# Fitting a minibinder to a bacterial Ferritin/DPS domain-containing protein

A tryptophan stands out on the helical face of this bacterial Ferritin/DPS domain-containing protein, offering a broad ring for a binder to rest against. Around it runs a hydrophobic strip edged with charged side chains.

Target sequence: MENDGNFSDISKHQCLRDDNRESISPEQMLAELRADNRELTRCLRLTHVACEKHNDVATASSIENWIDETERRTWFLSETVRDL

Starting minibinder, 93 residues: MSEELKQLKELLEDLKDIDIGVEDEFFEGKKVKVKVVARIYDSKDLSPEEREVIYKLMKKVIKIMSKLLKKEAKTLEKVIKKLEKKEKKEKKQ

A model of the two together, with the target as the first chain:
């Protein structure tokens, strides 16, 4: 069960079979950028919920555009990594 | 490899053209660029407390987004250089 919820899973990312590597490959660098864009999308969606709850339509619209742009970058990075 | 390298270079140029800032409606300076200007909107139905919450959330998101886009540009430059070296070695074989 993975219900401890706070910090235990951070170490899990570091244990993903990279203990023999001392430098980051181009493919890993792009994968990290993809992960960063996914985290930004998550933050944007949380902020979007707050904007909708408070009926801030104009701010929500700006966030929707940023979500779209961020998801396009995530897709682009996924395609580029796969083609390497 | 050459096509992916071209696509990455195009993304890098797009990222360099982005300037993100927070615009305060009263006294804060503002950045105006071609791609992105964030504004704190004055909604009729927002109380001062609700507006402050939205403002703080937007500041945090914009700060994170600005840091990420800068990291992305720097990382893409490194990736492009590594792929260019790899492409040159493959051509000499």
């Amino acid at each position: 069960m993975e219900n401890d919820g706070n910090f235990s899973d951070i170490s899990k990312h570091q244990c993903l079979r990279d203990d023999n590597r001392e430098s980051i490959s181009p493919e890993q660098m792009l994968a990290e950028l993809r992960a960063d864009n996914r985290e930004l999308t998550r933050c944007l969606r949380l902020t979007h919920v707050a904007c909708e709850k408070h009926n801030d339509v104009a701010t929500a619209s700006s966030i929707e555009n940023w979500i779209d742009e961020t998801e396009r970058r995530t897709w682009f990075l996924s395609e580029t990594v796969r083609d390497l | 490899m050459s096509e992916e390298l071209k696509q990455l270079k195009e993304l890098l140029e797009d990222l360099k053209d982005i300037d993100i800032g927070v615009e305060d409606e009263f006294f804060e300076g503002k950045k105006v660029k071609v791609k992105v200007v964030a504004r704190i909107y004055d909604s009729k139905d927002l109380s001062p407390e609700e507006r402050e919450v939205i403002y703080k959330l937007m500041k945090k998101v914009i700060k994170i987004m600005s840091k990420l886009l800068k990291k992305e540009a720097k990382t893409l430059e490194k990736v492009i250089k590594k792929l260019e070296k790899k492409e040159k070695k493959e051509k000499k074989q």

The tryptophan is target W66. The binder's helix 4 passes over it on the way from target H54 to target P26, while helix 1 lies beside target F76 and T80. All structures and outcomes here are computed, with a prediction model rather than an assay judging each mutant.

Edits always refer to the binder. Each mutant is built on and compared with the current lead, which at first is the starting design.

## Along helix 4 and the loop before it

The first mutant combines L46N, L57I and K82R. L46 rests against target H54 and D56, L57 grazes target T47 and A50, and K82 lies over target P26 and M29 while hydrogen-bonding to the backbone of target I24. This variant is predicted to be a weaker binder than the current lead. It cannot be placed reliably on the target, so its contacts offer no explanation.

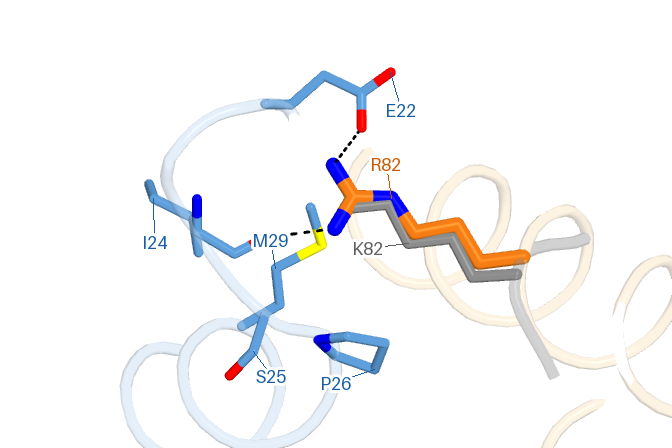
K82R near target I24, P26 and M29, with the old side chain gray, the new one orange and target residues blue. These views use one predicted model apiece and draw its polar contacts as dashes; the discussion ignores those that don't recur across predictions.

I64E replaces an isoleucine that only brushes target L40. As a variant of the current lead, it is a weaker binder in the prediction. Its position is uncertain, but a negative charge is probably costly beside a hydrophobic surface.

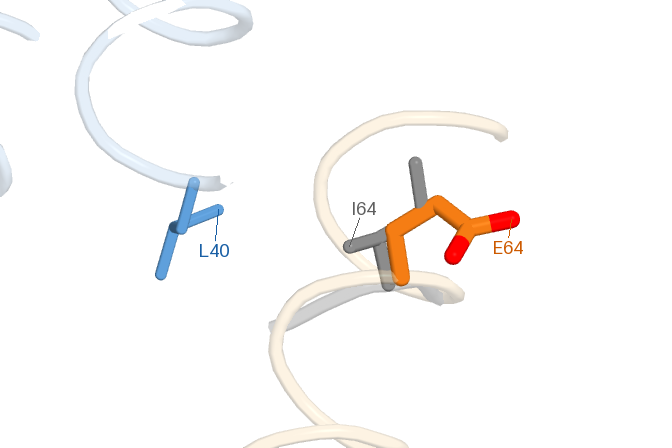
I64E beside target L40, with the variant laid onto the earlier design's pose.

L46D, V79E and L83M alter both ends of the interface. L46 meets target H54 and D56, V79 sits among target P26, M29 and L30, and L83 touches target P26 and L84. Once these edits are introduced, the predicted interaction weakens sharply. No dependable pose emerges. Burying E79 and placing D46 near target D56 are both plausible causes.

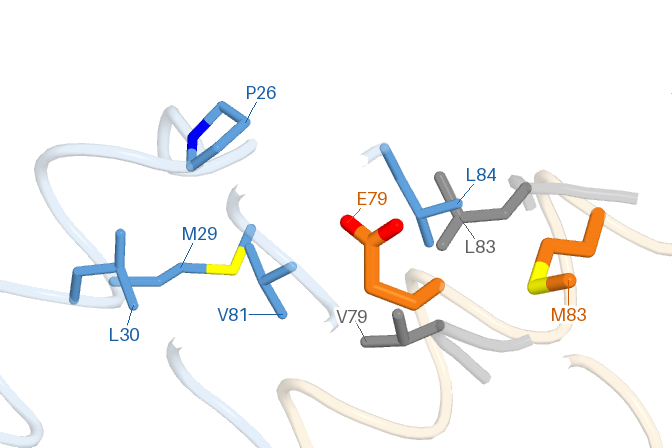
V79E and L83M with target P26, M29, L30 and L84.

L68F changes a leucine lodged against target D36, N37 and L40. The L68F variant is expected to bind more weakly than the current lead. The model cannot settle its placement, though a rigid, wholly nonpolar ring may suit this partly polar spot poorly.

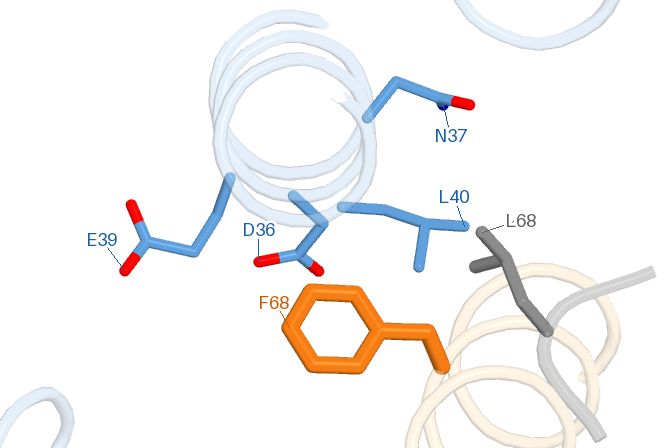
L68F with target D36, N37, E39 and L40.

E50S shortens a glutamate that leans on target H54 and hydrogen-bonds to it. As a variant of the current lead, E50S is a stronger predicted binder, and it is carried forward. Serine keeps both interactions, while binder V53 gains contact with target H54 and binder I54 with target T59. The smaller side chain may let this end of the helix settle closer.

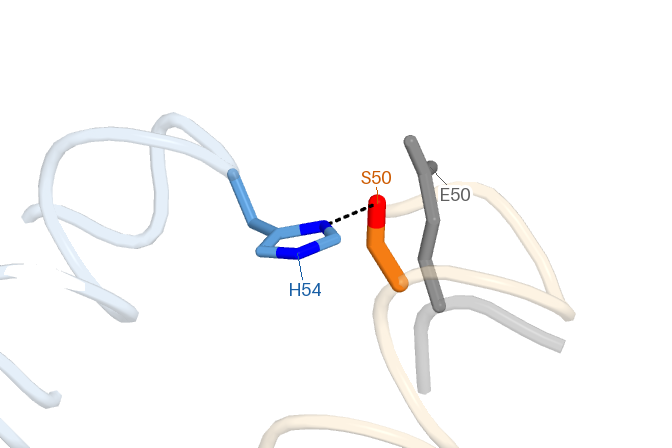
E50S beside target H54, with the old binder laid onto the new pose.

## The flanks and ends of the interface

L57M, K60R and L83F come next. In the current lead, L57 touches target F7, K60 skims the same ring, and L83 meets target P26. With these edits, the computed interaction persists essentially unaltered, so they are not kept. M57 reaches target T47 and A50, F83 adds target L84, and R60 has no lasting partner. These peripheral contacts seem to be interchangeable.

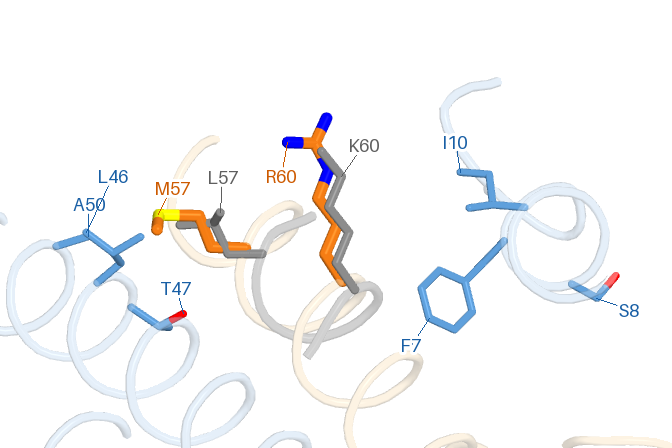
L57M and K60R with target F7, T47 and A50.

D14E lengthens a helix 1 residue that has no regular contact with the target. The variant is predicted to bind about as well as the current lead. E14 also stays clear of the target, which probably explains why the extra carbon matters so little.

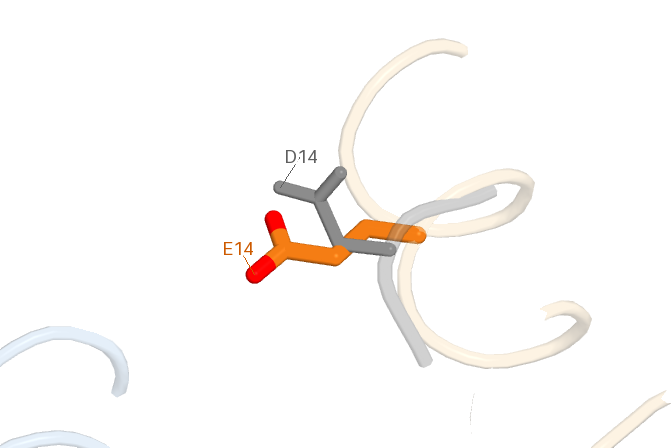
D14E, with no target residue close enough to be drawn.

Another mutant joins E4D, L46F and V79A. E4 lies against target D83 and L84, L46 against target D56, and V79 against target P26, M29 and L30. This variant of the current lead is a weaker binder in the model. D4 remains near the like charge of target D83 and loses target L84, F46 keeps its partner, and A79 no longer reaches target L30. Lost hydrophobic packing is a likely cost.

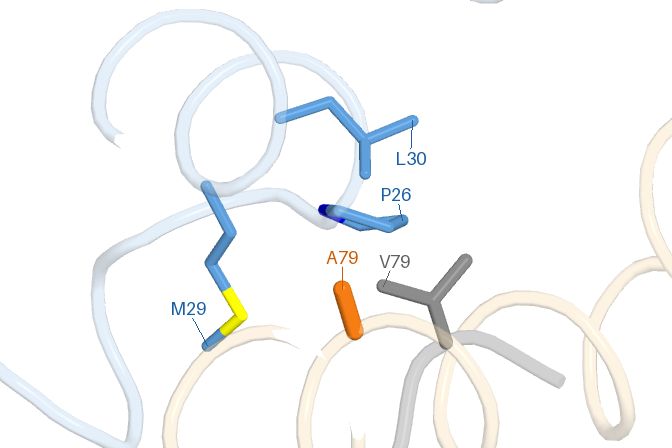
V79A with target P26, M29 and L30.

L8M, I40F and I64L exchange hydrophobic side chains. L8 touches target L30, F76 and T80, I40 just reaches target T59, and I64 now meets target C15 and L16. Once they are introduced, the predicted interaction stays much the same. M8 loses target L30, F40 settles against target T59, and L64 shifts to target L40 and C43. Gains and losses may cancel.

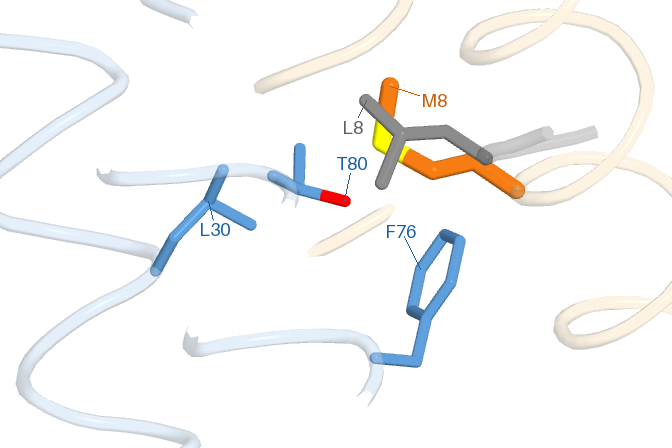
L8M with target L30, F76 and T80.

## The middle of helix 4 and its surroundings

M65Q, L68S and K78Y change a methionine spanning target L40 and W66, a leucine touching target L16, D36, N37 and L40, and a lysine on target M29. This variant is a weaker predicted binder than the current lead. Q65 keeps its neighbours, S68 is left with a hydrogen bond to target N37, and Y78 adds one to the backbone of target E22. The new bonds apparently fail to repay the lost nonpolar surface.

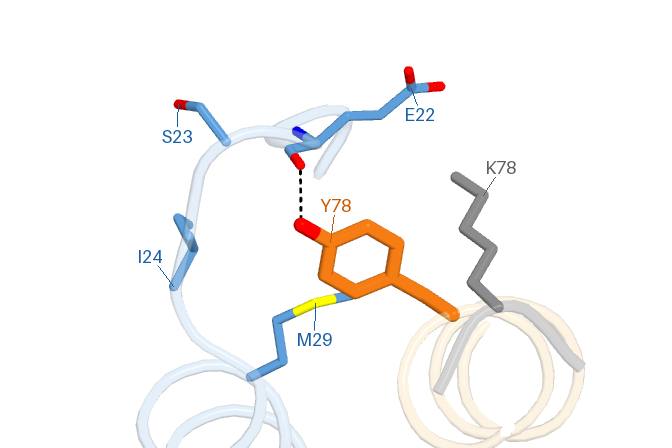
K78Y with target E22, S23, I24 and M29.

In the L46N, I54N and L68F mutant, the replaced L46 touches target D56, I54 nestles among target A50, C51, H54, D56 and T59, and L68 occupies its patch around target N37. As a variant of the current lead, it is predicted to be a far weaker binder. N46 disengages, N54 retains only target D56, and F68 loses target L16 and N37. Binder S50 also lets go of target H54. Making position 54 polar may unseat that end, although the edits are not separated here.

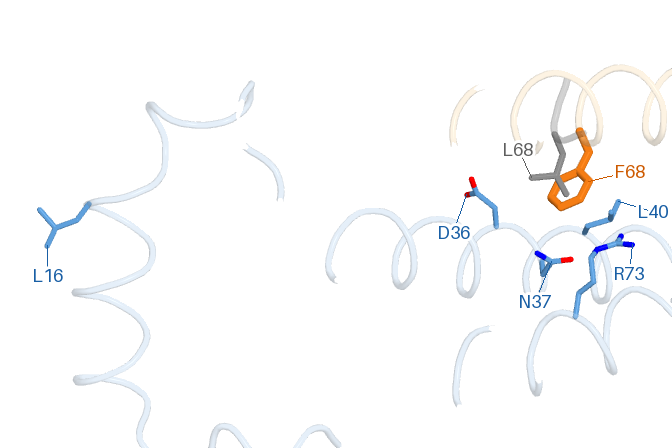
L68F with target L16, D36, N37 and L40.

L68Y alone replaces the leucine contacting target L16, D36, N37 and L40. Once it is introduced, the modelled interaction persists at about the same strength, and leucine stays. Tyrosine holds all those partners except target L16. Its hydroxyl may make a ring more acceptable beside polar residues, though the lone phenylalanine edit was made on a different lead.

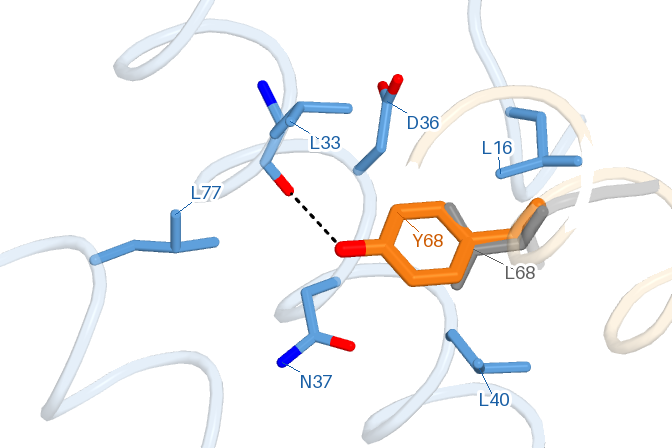
L68Y with target L16, D36, N37 and L40.

L11R, I54F and M65T affect three separate patches: L11 on target F76, I54 in the hollow around target C51 and T59, and M65 on target L40 and W66. This variant is computed to bind far more weakly than the current lead. No trustworthy pose results. Charge at 11, crowding at 54 and lost reach at 65 could each contribute.

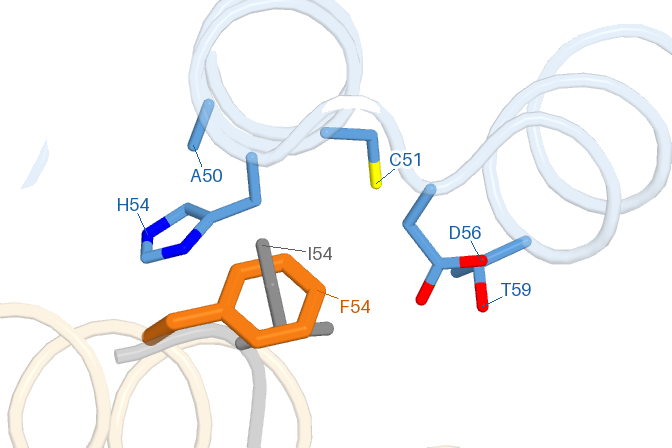
I54F with target A50, C51, H54, D56 and T59.

L68Y returns with K71L and T75W. L68 sits by target N37 and L40, K71 forms a salt bridge with target D36 and a hydrogen bond to the backbone of target R17, and T75 touches target M29 and L33. This variant of the current lead is a far weaker predicted binder. It adopts a different pose, with Y68 on target R73, L71 unengaged and W75 grazing target W66. Since L68Y alone is tolerated, suspicion falls on the lost salt bridge or the bulky tryptophan.

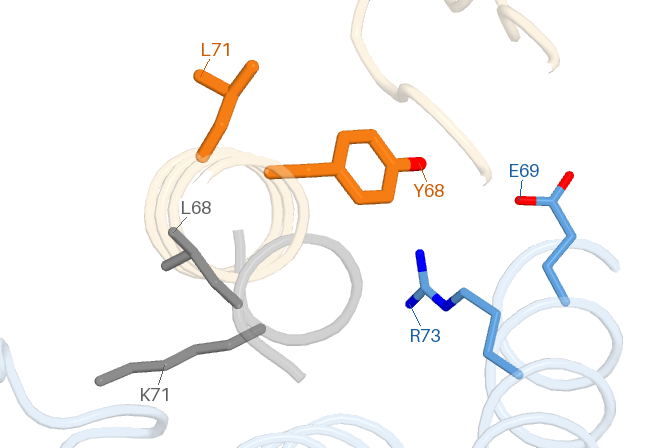
L68Y and K71L with target E69 and R73, the old binder laid onto the new pose.

I64T, K67R and L83K replace residues at the margins: I64 touches target C15 and L16, K67 target L16, and L83 target P26. With these edits in place, the predicted interaction is about as strong as before. T64 meets target L40, while R67 and K83 find no consistent partner. The surrendered contacts seem to contribute little.

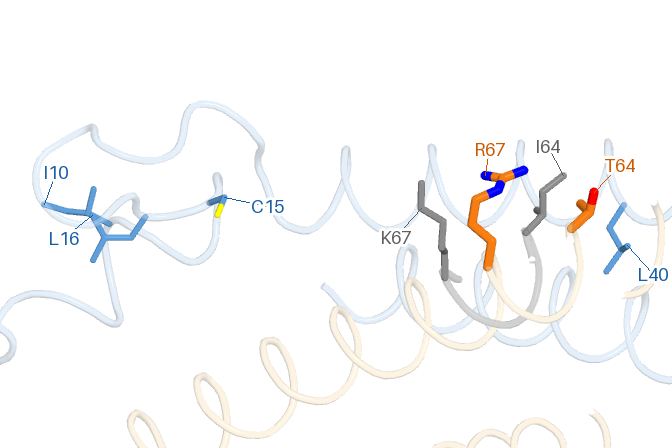
I64T and K67R with target I10, C15, L16 and L40.

## Around the target's D36, E69 and D83

L8M, E72D and V79I are made together. L8 touches target L30, F76 and T80, and V79 target P26, M29 and L30. E72 rests on target L33, hydrogen-bonds to target N37 and forms a salt bridge with target R73. The variant is expected to be a weaker binder than the current lead. D72 loses the salt bridge and sits near the like charge of target D36, M8 keeps only target T80, and I79 loses target P26. The shortened acid is a plausible cause, but it is not isolated.

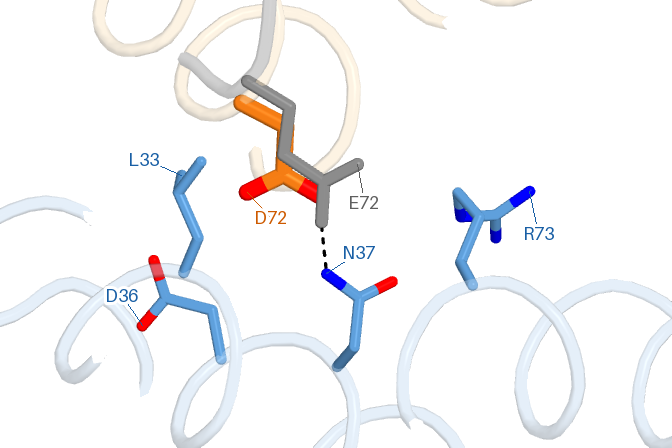
E72D with target L33, D36, N37 and R73.

Of the residues changed by R51K, M65K and E87L, only M65 steadily engages the target, at L40 and W66. As a variant of the current lead, this mutant is a stronger binder in the prediction, and all three edits are kept. K65 preserves both contacts and adds a salt bridge to target E69, while K51 and L87 remain unengaged. Lysine's carbon chain probably stands in for methionine as its tip reaches the acid, though the companion edits may also help.

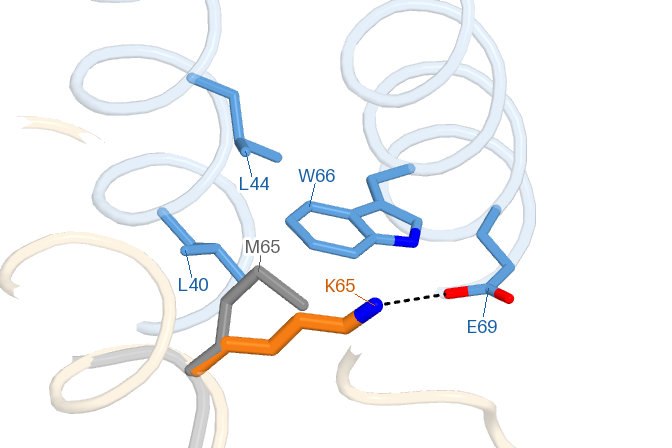
M65K with target L40, L44, W66 and E69.

Q7K, L57A and K82I follow. Q7 lies on target F76, L57 brushes target T47 and A50, and K82 covers target P26 and M29 while bonding to the backbone of target I24. Once these edits are introduced, the predicted interaction strengthens, and the mutant becomes the current lead. K7 keeps target F76 and forms a salt bridge with target D83, A57 sits against target T47, and I82 retains only target P26. Binder L11 gains a backbone hydrogen bond with target R73, and binder I18 meets target E69 and R73. Closer engagement along helix 1 may explain the shared gain.

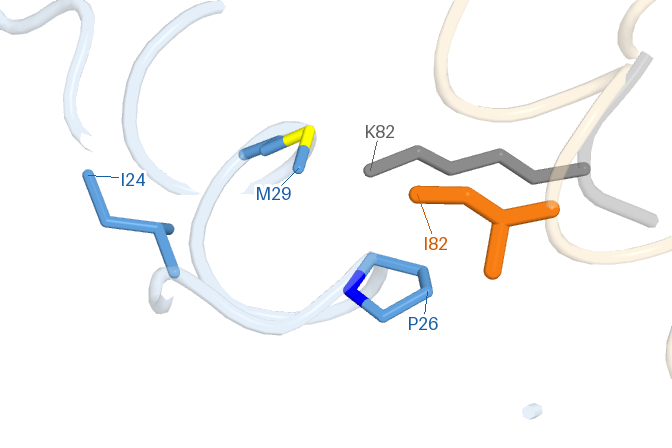
K82I with target I24, P26 and M29.

I62L, I64L and L68Y reshape the centre, where I62 touches target W66, I64 target L40, and L68 target D36, N37 and L40. This variant is predicted to bind more weakly than the current lead. L62 keeps its partner, L64 adds target C43, and Y68 trades target N37 for E39. Binder L11 loses its hydrogen bond to target R73, and binder I18 leaves target E69, suggesting that modest central changes together disturb the neighbouring helix.

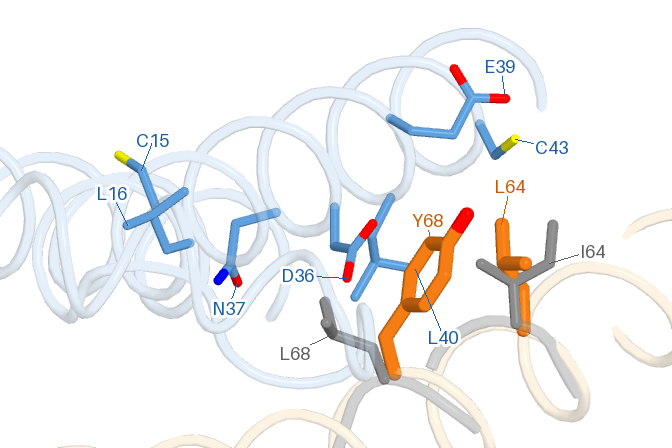
L68Y and I64L with target D36, N37, E39, L40 and C43.

## The whole interface

The best design carries Q7K, E50S, R51K, L57A, M65K, K82I and E87L, and is predicted to bind far more strongly than the starting design.

Its sequence: MSEELKKLKELLEDLKDIDIGVEDEFFEGKKVKVKVVARIYDSKDLSPESKEVIYKAMKKVIKIKSKLLKKEAKTLEKVIKILEKKLKKEKKQ

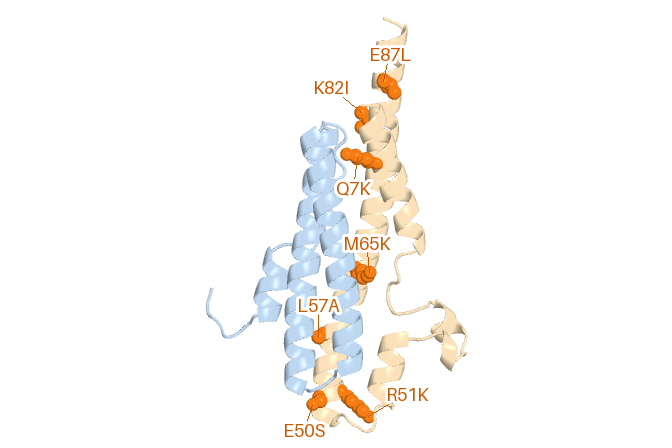
The whole final complex, with the target pale blue, the binder pale orange and side chains that differ from the start as orange spheres.

The predictions favor a long helix with a well-fitted hydrophobic face: I54 in the hollow by target C51, M58 and I62 on target W66, L68 by target L40, and V79 among target P26, M29 and L30. Binder L8 and L11 add a second surface near target T80 and F76. A small hydrogen-bonding serine suits position 50, opposite target H54.

They also favor charged side chains long enough to reach a partner, with binder K7, K65, K71 and E72 pairing with target D83, E69, D36 and R73, respectively. Much of that evidence comes from combined edits. Binder positions 14, 60, 67 and 83 appear forgiving of the changes tried.

Single edits argue against glutamate at 64 and phenylalanine at 68. Less directly, the combined mutants suggest avoiding polar or bulky residues at 54, replacements for valine at 79, a large ring at 75, and anything that breaks the modelled salt bridges at 71 and 72.